Student: The target is the flagellar assembly factor FliW: MQLNTKYFGVIEIDEKEILYFPLGIPGFENVKKFTLLGKQDNETPFFWLQGVDDPELAFVVTDPFSVNDSYFVEADDDEIKEIDAKNPDRILTLAIVTVPEDITKMSVNLKAPLLINMDNNRGMQVIMKNETFPVRYYITGQDMSPASAGSGDSFKIQTEGKNPV

The starting minibinder is: QRRDYDRYLEIIQEAEDEDEFVRRARAEGPDIPQPVVDQFVRVYRYNRRNGLSRKTLKMLLSIIDQLYFN

The two are predicted to dock like this:
Amino acid sequence: MQLNTKYFGVIEIDEKEILYFPLGIPGFENVKKFTLLGKQDNETPFFWLQGVDDPELAFVVTDPFSVNDSYFVEADDDEIKEIDAKNPDRILTLAIVTVPEDITKMSVNLKAPLLINMDNNRGMQVIMKNETFPVRYYITGQDMSPASAGSGDSFKIQTEGKNPV
Amino acid sequence: QRRDYDRYLEIIQEAEDEDEFVRRARAEGPDIPQPVVDQFVRVYRYNRRNGLSRKTLKMLLSIIDQLYFN
């Protein structure tokens, strides 16, 4: 199908890849259908979560495990019931990126990930109850202070097979 | 449409001043719009002052490219 977008013009998408957010995203509850745009050309970490019915609504998203290698998601079953997840290994986790005018102030919302069940294409934003991760995780601030997040209990599926410890 | 971020990373780390940085960045991409150059300069200045990891530099360059080049 063809889709009008503010940032990419008219694009072709596969209707089977449309993501359904039953509750929308907080602040944008009237948009429930999204598609994930972007490709790993030259290994760029950013994607767009584009509203299907709103050409001007797109969220810049990234892989939060790539941004903070100690990242983890904690959510009760009741908190994620809307995505009907049967297998945690089939949940795709994304984090919304805020890109201000000064790019060096870019931040990632690590407190409120997007969870997408890849088995049914249902998604939601979850605001985690723990206070471990901030709403504004500044990627430039991490280089100035030592990476204080040591190895957590996160699995490094996207990282290496090449470096022994 | 793609940029070779490794070349811009090298220029950020090698250029001794902002004028050299801009000249080399424009030689690498002659058609770069001024708003993109302005963001590259912000990244260059920040890195000179504070130091940024290669990972963070790649993230900043990647998002600038994707926001300004479709």

Tutor: Every structure and outcome here comes from computational prediction, not from an assay.

Student: Is the binder with Thr56 to Val and Met59 to Lys predicted to be stronger?

Tutor: No, it's predicted to be far weaker. In the binder's fourth helix, Val56 keeps target Ile139 but loses Thr140, while Lys59 trades target Phe46 for Thr44. A charge probably suits this greasy patch poorly, though either substitution could be responsible. The starting sequence remains the working design.

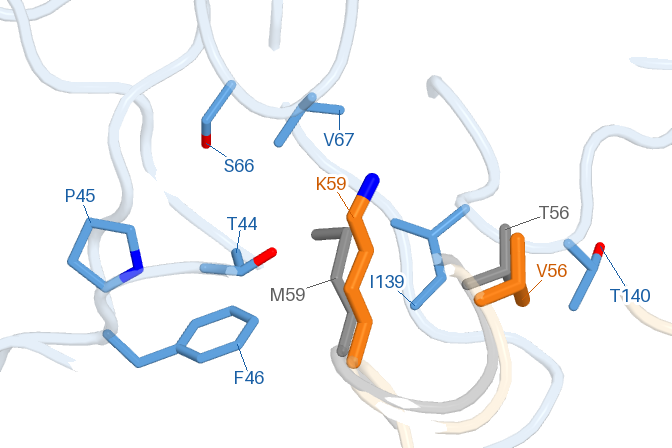
Thr56 to Val and Met59 to Lys near target Phe46, Ile139 and Thr140, with old side chains gray, new ones orange and target residues blue. These views use one predicted model apiece and draw its polar contacts as dashes; the text goes by what most predictions agree on, which may be fewer bonds.

Student: With Lys55 to Gln and Ile63 to Tyr, is predicted binding tightened or loosened?

Tutor: Seemingly neither, so we keep neither substitution. Gln55 loses lysine's hydrogen bond to the backbone of target Ser66. Tyr63 retains isoleucine's partners, target Phe46, Ile103 and Met106, and adds Trp48, Val60 and Val99. The loss and gain may cancel.

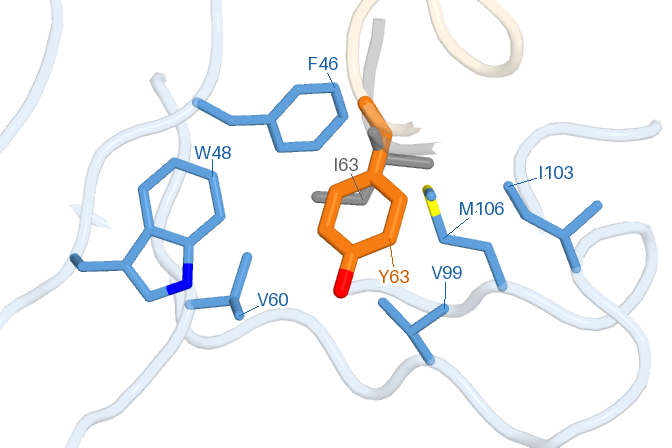
Ile63 to Tyr among target Phe46, Trp48, Val60, Val99, Ile103 and Met106.

Student: True or false: Asn70 to Ile would boost predicted affinity.

Tutor: False; it stays about level, and Asn70 stays too. The binder's last residue exchanges a hydrogen bond to the backbone of target Tyr7 for packing against Phe8 and Trp48, while binder Gln66 loses touch with Trp48. It looks like an even trade.

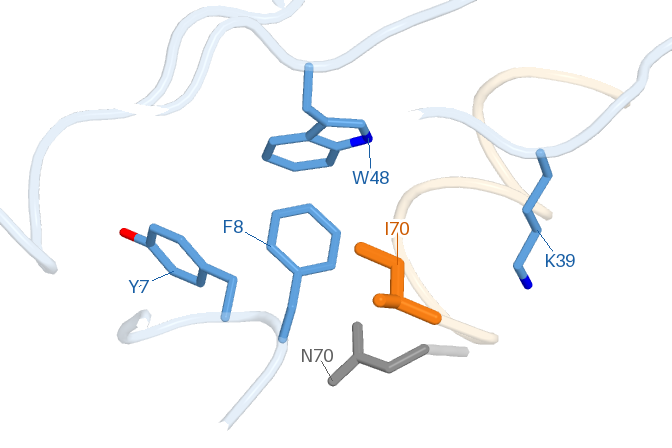
Asn70 to Ile beside target Tyr7, Phe8 and Trp48.

Student: Is Leu52 to Gly bad news for binding?

Tutor: Yes, predicted binding suffers, so we drop it. Leu52, in the loop before the fourth helix, rests on target Thr140, whereas glycine only grazes Asp143. Removing the side chain probably costs packing and makes the loop floppier.

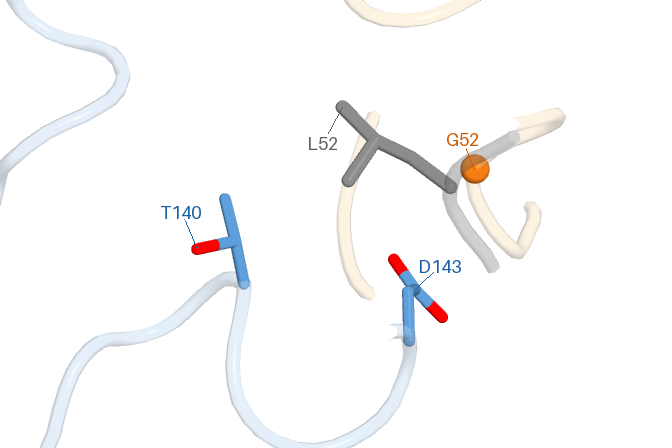
Leu52 to Gly near target Thr140 and Asp143.

Student: Does the mutant with Gln39 to Tyr and Asn70 to Gln come out stronger?

Tutor: No, it's predicted to be much weaker and is discarded. Gln39, in the binder's third helix, hydrogen-bonds to the backbone of target Glu101 and Ile103, which a bulky ring might struggle to copy. But the mutant has no reliable modelled placement, so its contacts can't show which substitution matters.

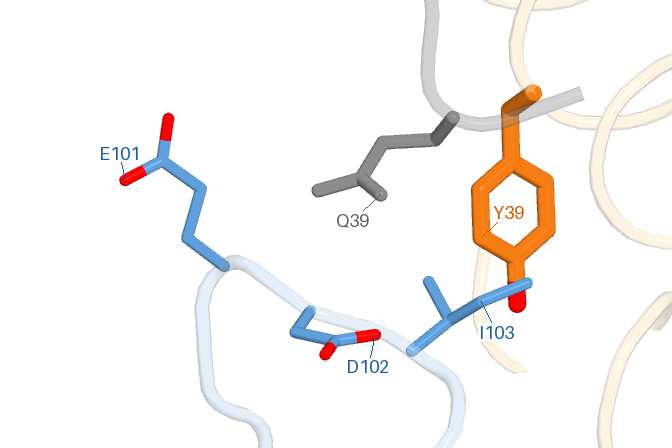
Gln39 to Tyr near target Glu101, Asp102 and Ile103.

Student: Do Gln39 to Ser and Leu52 to Asp tighten or loosen binding?

Tutor: They loosen it greatly in the prediction, and both are dropped. Serine seems too short for glutamine's backbone bonds and makes no lasting contact. Asp52 bonds to the backbone of target Gly141 but gives up leucine's packing on Thr140. Both losses could contribute.

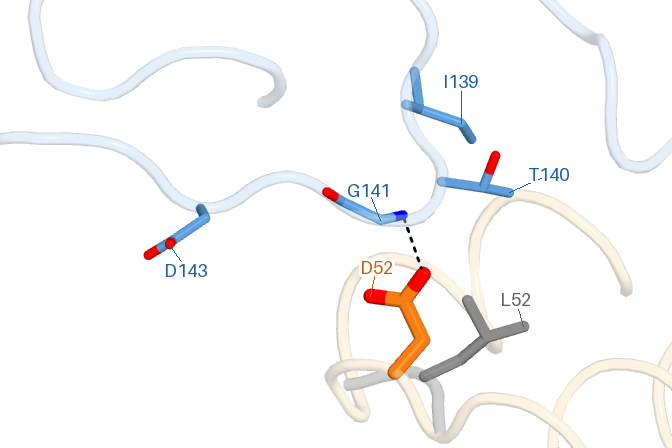
Leu52 to Asp near target Thr140, Gly141 and Asp143.

Student: True or false: Gln66 to Phe would raise computed affinity.

Tutor: True, it goes up. Late in the fourth helix, glutamine touches only target Trp48, while phenylalanine lies against Phe46, Phe47, Trp48 and Val60. A nonpolar side chain probably covers these oily strand residues better than an amide does. This mutant becomes the working design.

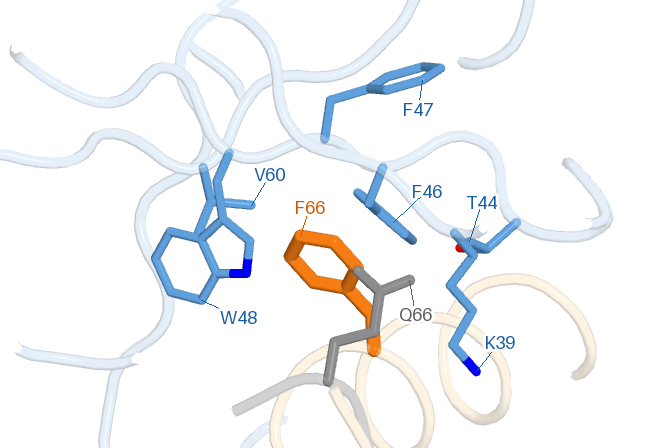
Gln66 to Phe against target Phe46, Phe47, Trp48 and Val60.

Student: Does Arg42 to Tyr spell trouble?

Tutor: No, the prediction is neutral, and we keep arginine. From the third helix, it forms a salt bridge and a backbone hydrogen bond with target Glu101; tyrosine only leans on Asp102. Those bonds may be dispensable, or offset by new ones from binder Ser53 and Thr56 to target Asp143.

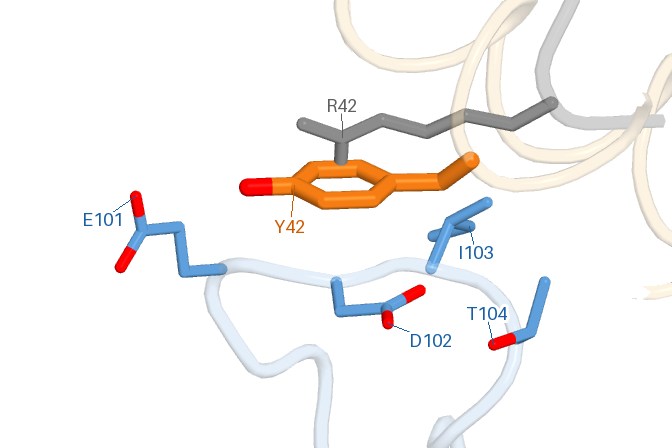
Arg42 to Tyr beside target Glu101 and Asp102.

Student: Is the mutant with Arg42 to Leu and Leu60 to Ala a stronger binder?

Tutor: No, it's modelled as far weaker, so both go. Leu42 touches only target Asp102, as the tolerated tyrosine does. Suspicion therefore falls on position 60 in the fourth helix, where leucine nestles against target Ile103, Met106 and Ile139 and alanine hardly reaches the isoleucines. That substitution isn't tested alone, though.

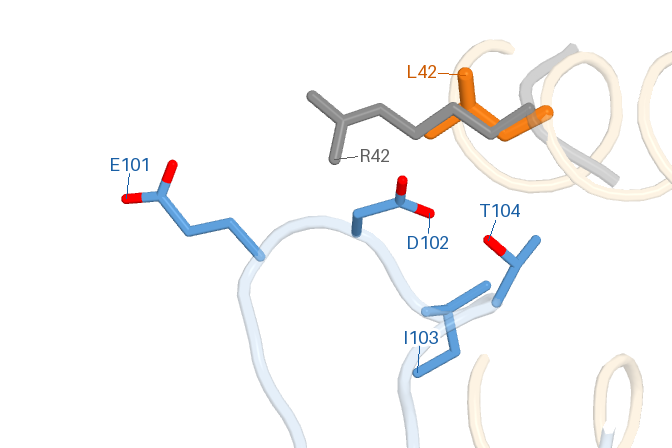
Arg42 to Leu near target Glu101, Asp102 and Ile103.

Student: With Arg54 to Gly and Thr56 to Trp, is binding tighter or looser?

Tutor: Much looser, going by the prediction, and we keep neither. Position 54 has no steady target contact either way, but glycine could destabilize the fourth helix. Trp56 keeps target Ile139 and swaps Thr140 for Val67, and may be too bulky here.

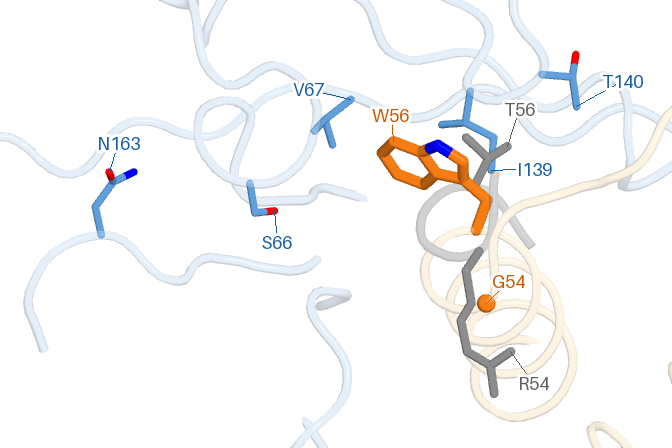
Arg54 to Gly and Thr56 to Trp, with target Val67, Ile139 and Thr140.

Student: True or false: Gly51 to Ala with Ile63 to Lys would improve predicted affinity.

Tutor: False; it falls sharply, and the mutant is set aside. No trustworthy bound arrangement emerges, so any reason is a guess. Lysine would bring a charge where Ile63 meets target Phe46, Val99, Ile103 and Met106. Gly51 has no stable contact, but its loop may need glycine's flexibility.

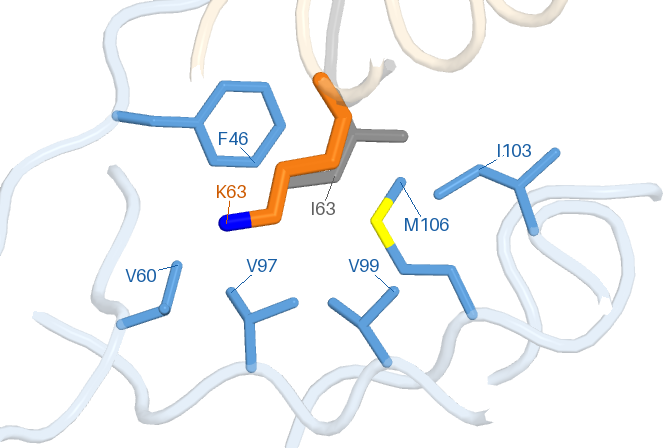
Ile63 to Lys among target Phe46, Val99, Ile103 and Met106.

Student: Are Leu52 to Phe and Asn70 to Asp bad news?

Tutor: Yes, predicted binding suffers badly, so neither is kept. Phe52 retains target Thr140 and adds Asp143, while Asp70 only brushes Lys39, which asparagine rests against in the working design. Binder Thr56 loses target Ile139, and binder Leu60 loses Ile103, suggesting the helix sits less snugly. Either substitution could cause that.

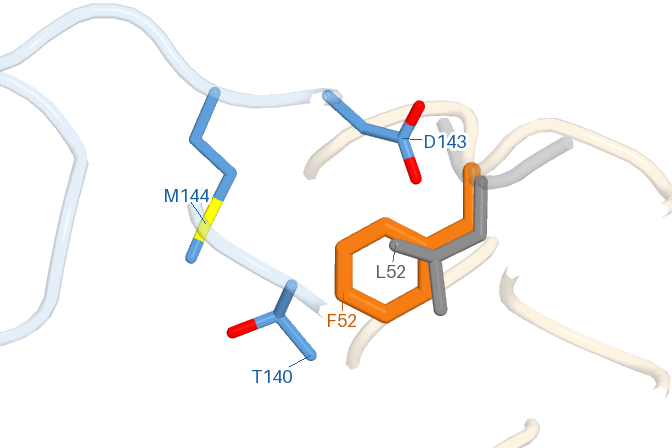
Leu52 to Phe near target Thr140, Asp143 and Met144.

Student: Do Arg2 to Lys and Phe66 to Trp make a stronger binder?

Tutor: No, a weaker one in the prediction, and we drop it. Near the binder's start, Lys2 preserves the salt bridge to target Glu43 but loses Asp41. Trp66 has the same partners as phenylalanine, yet binder Leu60 loses target Met106 and binder Ile63 loses Val99. The larger ring might nudge the helix, but its effect isn't isolated.

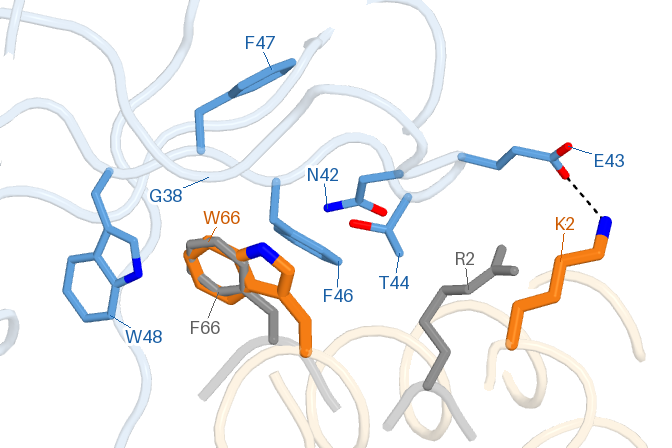
Arg2 to Lys and Phe66 to Trp, with target Glu43, Phe46, Phe47 and Trp48.

Student: Do Ile63 to Leu and Phe66 to Met tighten or loosen things?

Tutor: They tighten predicted binding, and this mutant becomes the working design. Both positions keep their hydrophobic partners, so the contact pattern there doesn't explain it. Leucine favors helices more than isoleucine does, and methionine is flexible, so the fit may improve. Binder Ser53 and Thr56 also gain hydrogen bonds to target Asp143, but those appear in the neutral Tyr42 mutant too.

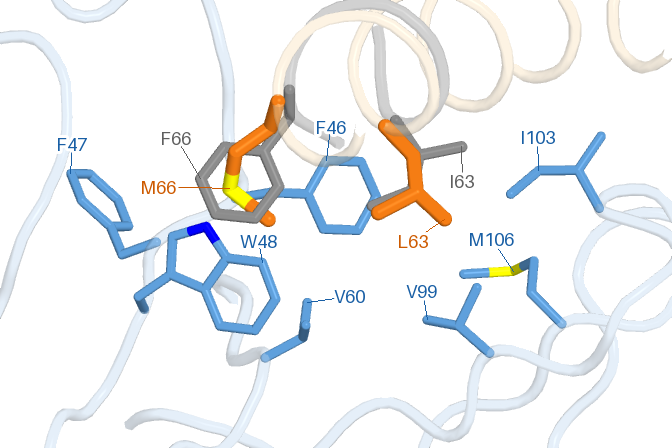
Ile63 to Leu and Phe66 to Met against target Phe46, Trp48, Val60, Val99 and Ile103.

Student: True or false: Tyr46 to Phe with Thr56 to Pro would lift affinity.

Tutor: False; computed affinity goes down, so both are dropped. In the third helix, binder Phe46 keeps tyrosine's contacts with target Thr104 and Thr140. Pro56 loses target Thr140 and the hydrogen bond to Asp143, and scarcely meets Ile139. Proline, which can also distort a helix, is the likelier cause.

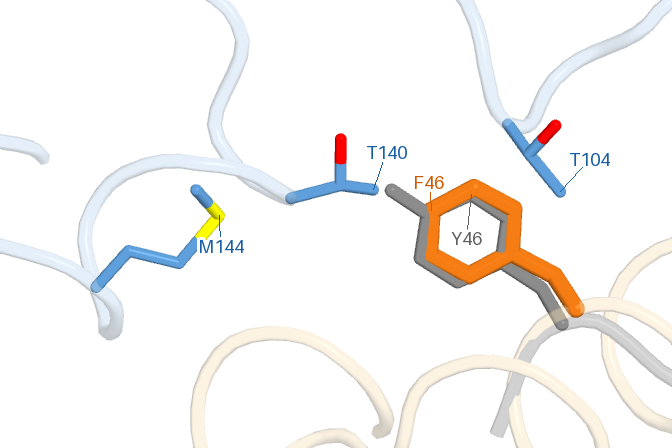
Tyr46 to Phe near target Thr104, Thr140 and Met144.

Student: Do Arg3 to Tyr and Met66 to Phe hurt binding?

Tutor: No, they're predicted to be neutral, and the working design stands. Position 3 has no persistent contact with either side chain, and Phe66 covers the same target residues as methionine. That hints that Leu63 matters more than Met66 in their joint gain.

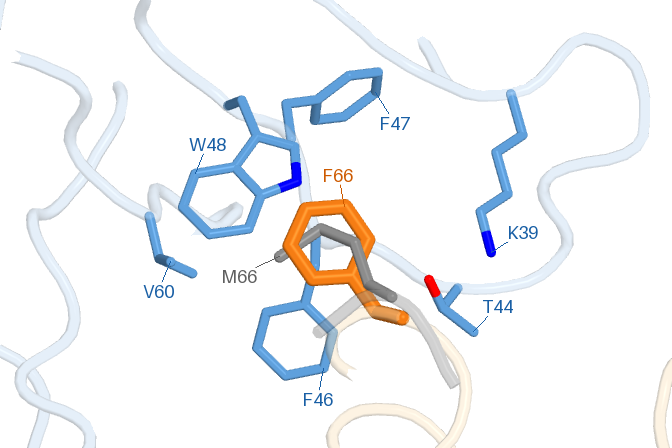
Met66 to Phe against target Phe46, Phe47, Trp48 and Val60.

Student: Is the Met59 to Leu mutant stronger?

Tutor: No, it's expected to bind about as well, so methionine stays. Leucine keeps target Phe46 and Ile139 and exchanges Val67 for Pro45. Either medium-sized nonpolar side chain seems to serve.

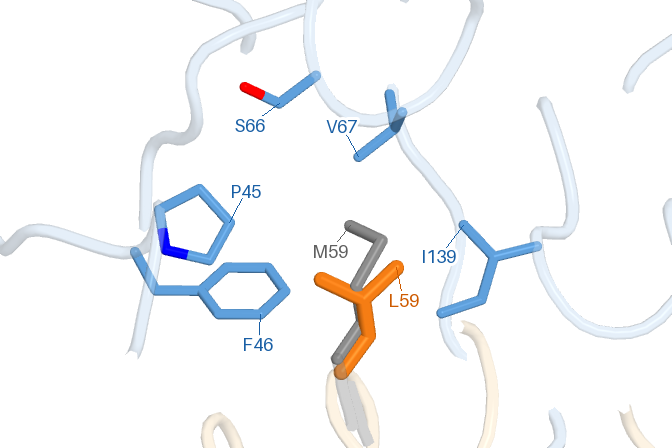
Met59 to Leu near target Pro45, Phe46, Val67 and Ile139.

Student: With Arg42 to Asn, is binding tightened or loosened?

Tutor: Neither, by the look of the prediction, and we don't adopt it. Asparagine loses the bonds to target Glu101 and keeps only Asp102, as tyrosine does. The salt bridge appears to add little, perhaps because water competes for those charges.

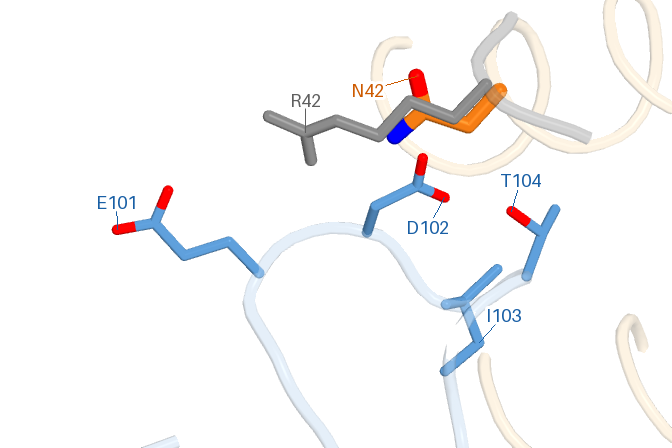
Arg42 to Asn beside target Glu101 and Asp102.

Student: True or false: Gly29 to Asn with Met66 to Phe would boost affinity.

Tutor: False; predicted affinity stays level, so neither carries forward. Loop position 29 makes no regular target contact before or after, and Phe66 again matches methionine's partners, supporting the idea that the two are interchangeable here.

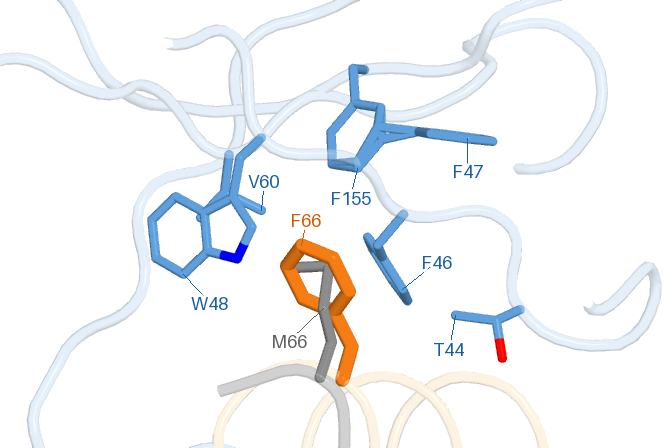
Met66 to Phe with target Phe46, Phe47, Trp48 and Val60.

Student: Which design is best overall?

Tutor: The one carrying Ile63 to Leu and Gln66 to Met. It has a confidently modelled interface and is predicted to bind far better than the start: QRRDYDRYLEIIQEAEDEDEFVRRARAEGPDIPQPVVDQFVRVYRYNRRNGLSRKTLKMLLSLIDMLYFN

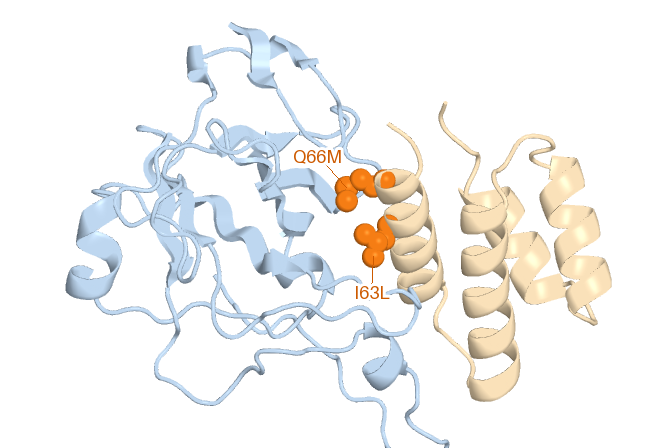
The whole final complex, with the target pale blue, the binder pale orange and side chains that differ from the start as orange spheres.

Student: So what does FliW want from a binder?

Tutor: The predictions favor a nonpolar face along the fourth helix. Binder position 66 does well with methionine or phenylalanine over target Phe46, Phe47, Trp48 and Val60. Position 63 suits leucine against target Phe46, Val99, Ile103 and Met106. Methionine or leucine at 59 and leucine at 60 cover target Ile139 and its hydrophobic neighbors.

Around that face, they favor keeping binder Gln39 for the backbone of target Glu101 and Ile103, Leu52 for target Thr140, and a small polar Thr56 beside target Ile139 and Asp143. Binder positions 42 and 70 tolerate some change.

They disfavor glycine at 52. More tentatively, since these come in paired substitutions, they argue against lysine at 59 or 63, alanine at 60, tryptophan at 66, aspartate or phenylalanine at 52, and replacing Gln39 or Thr56.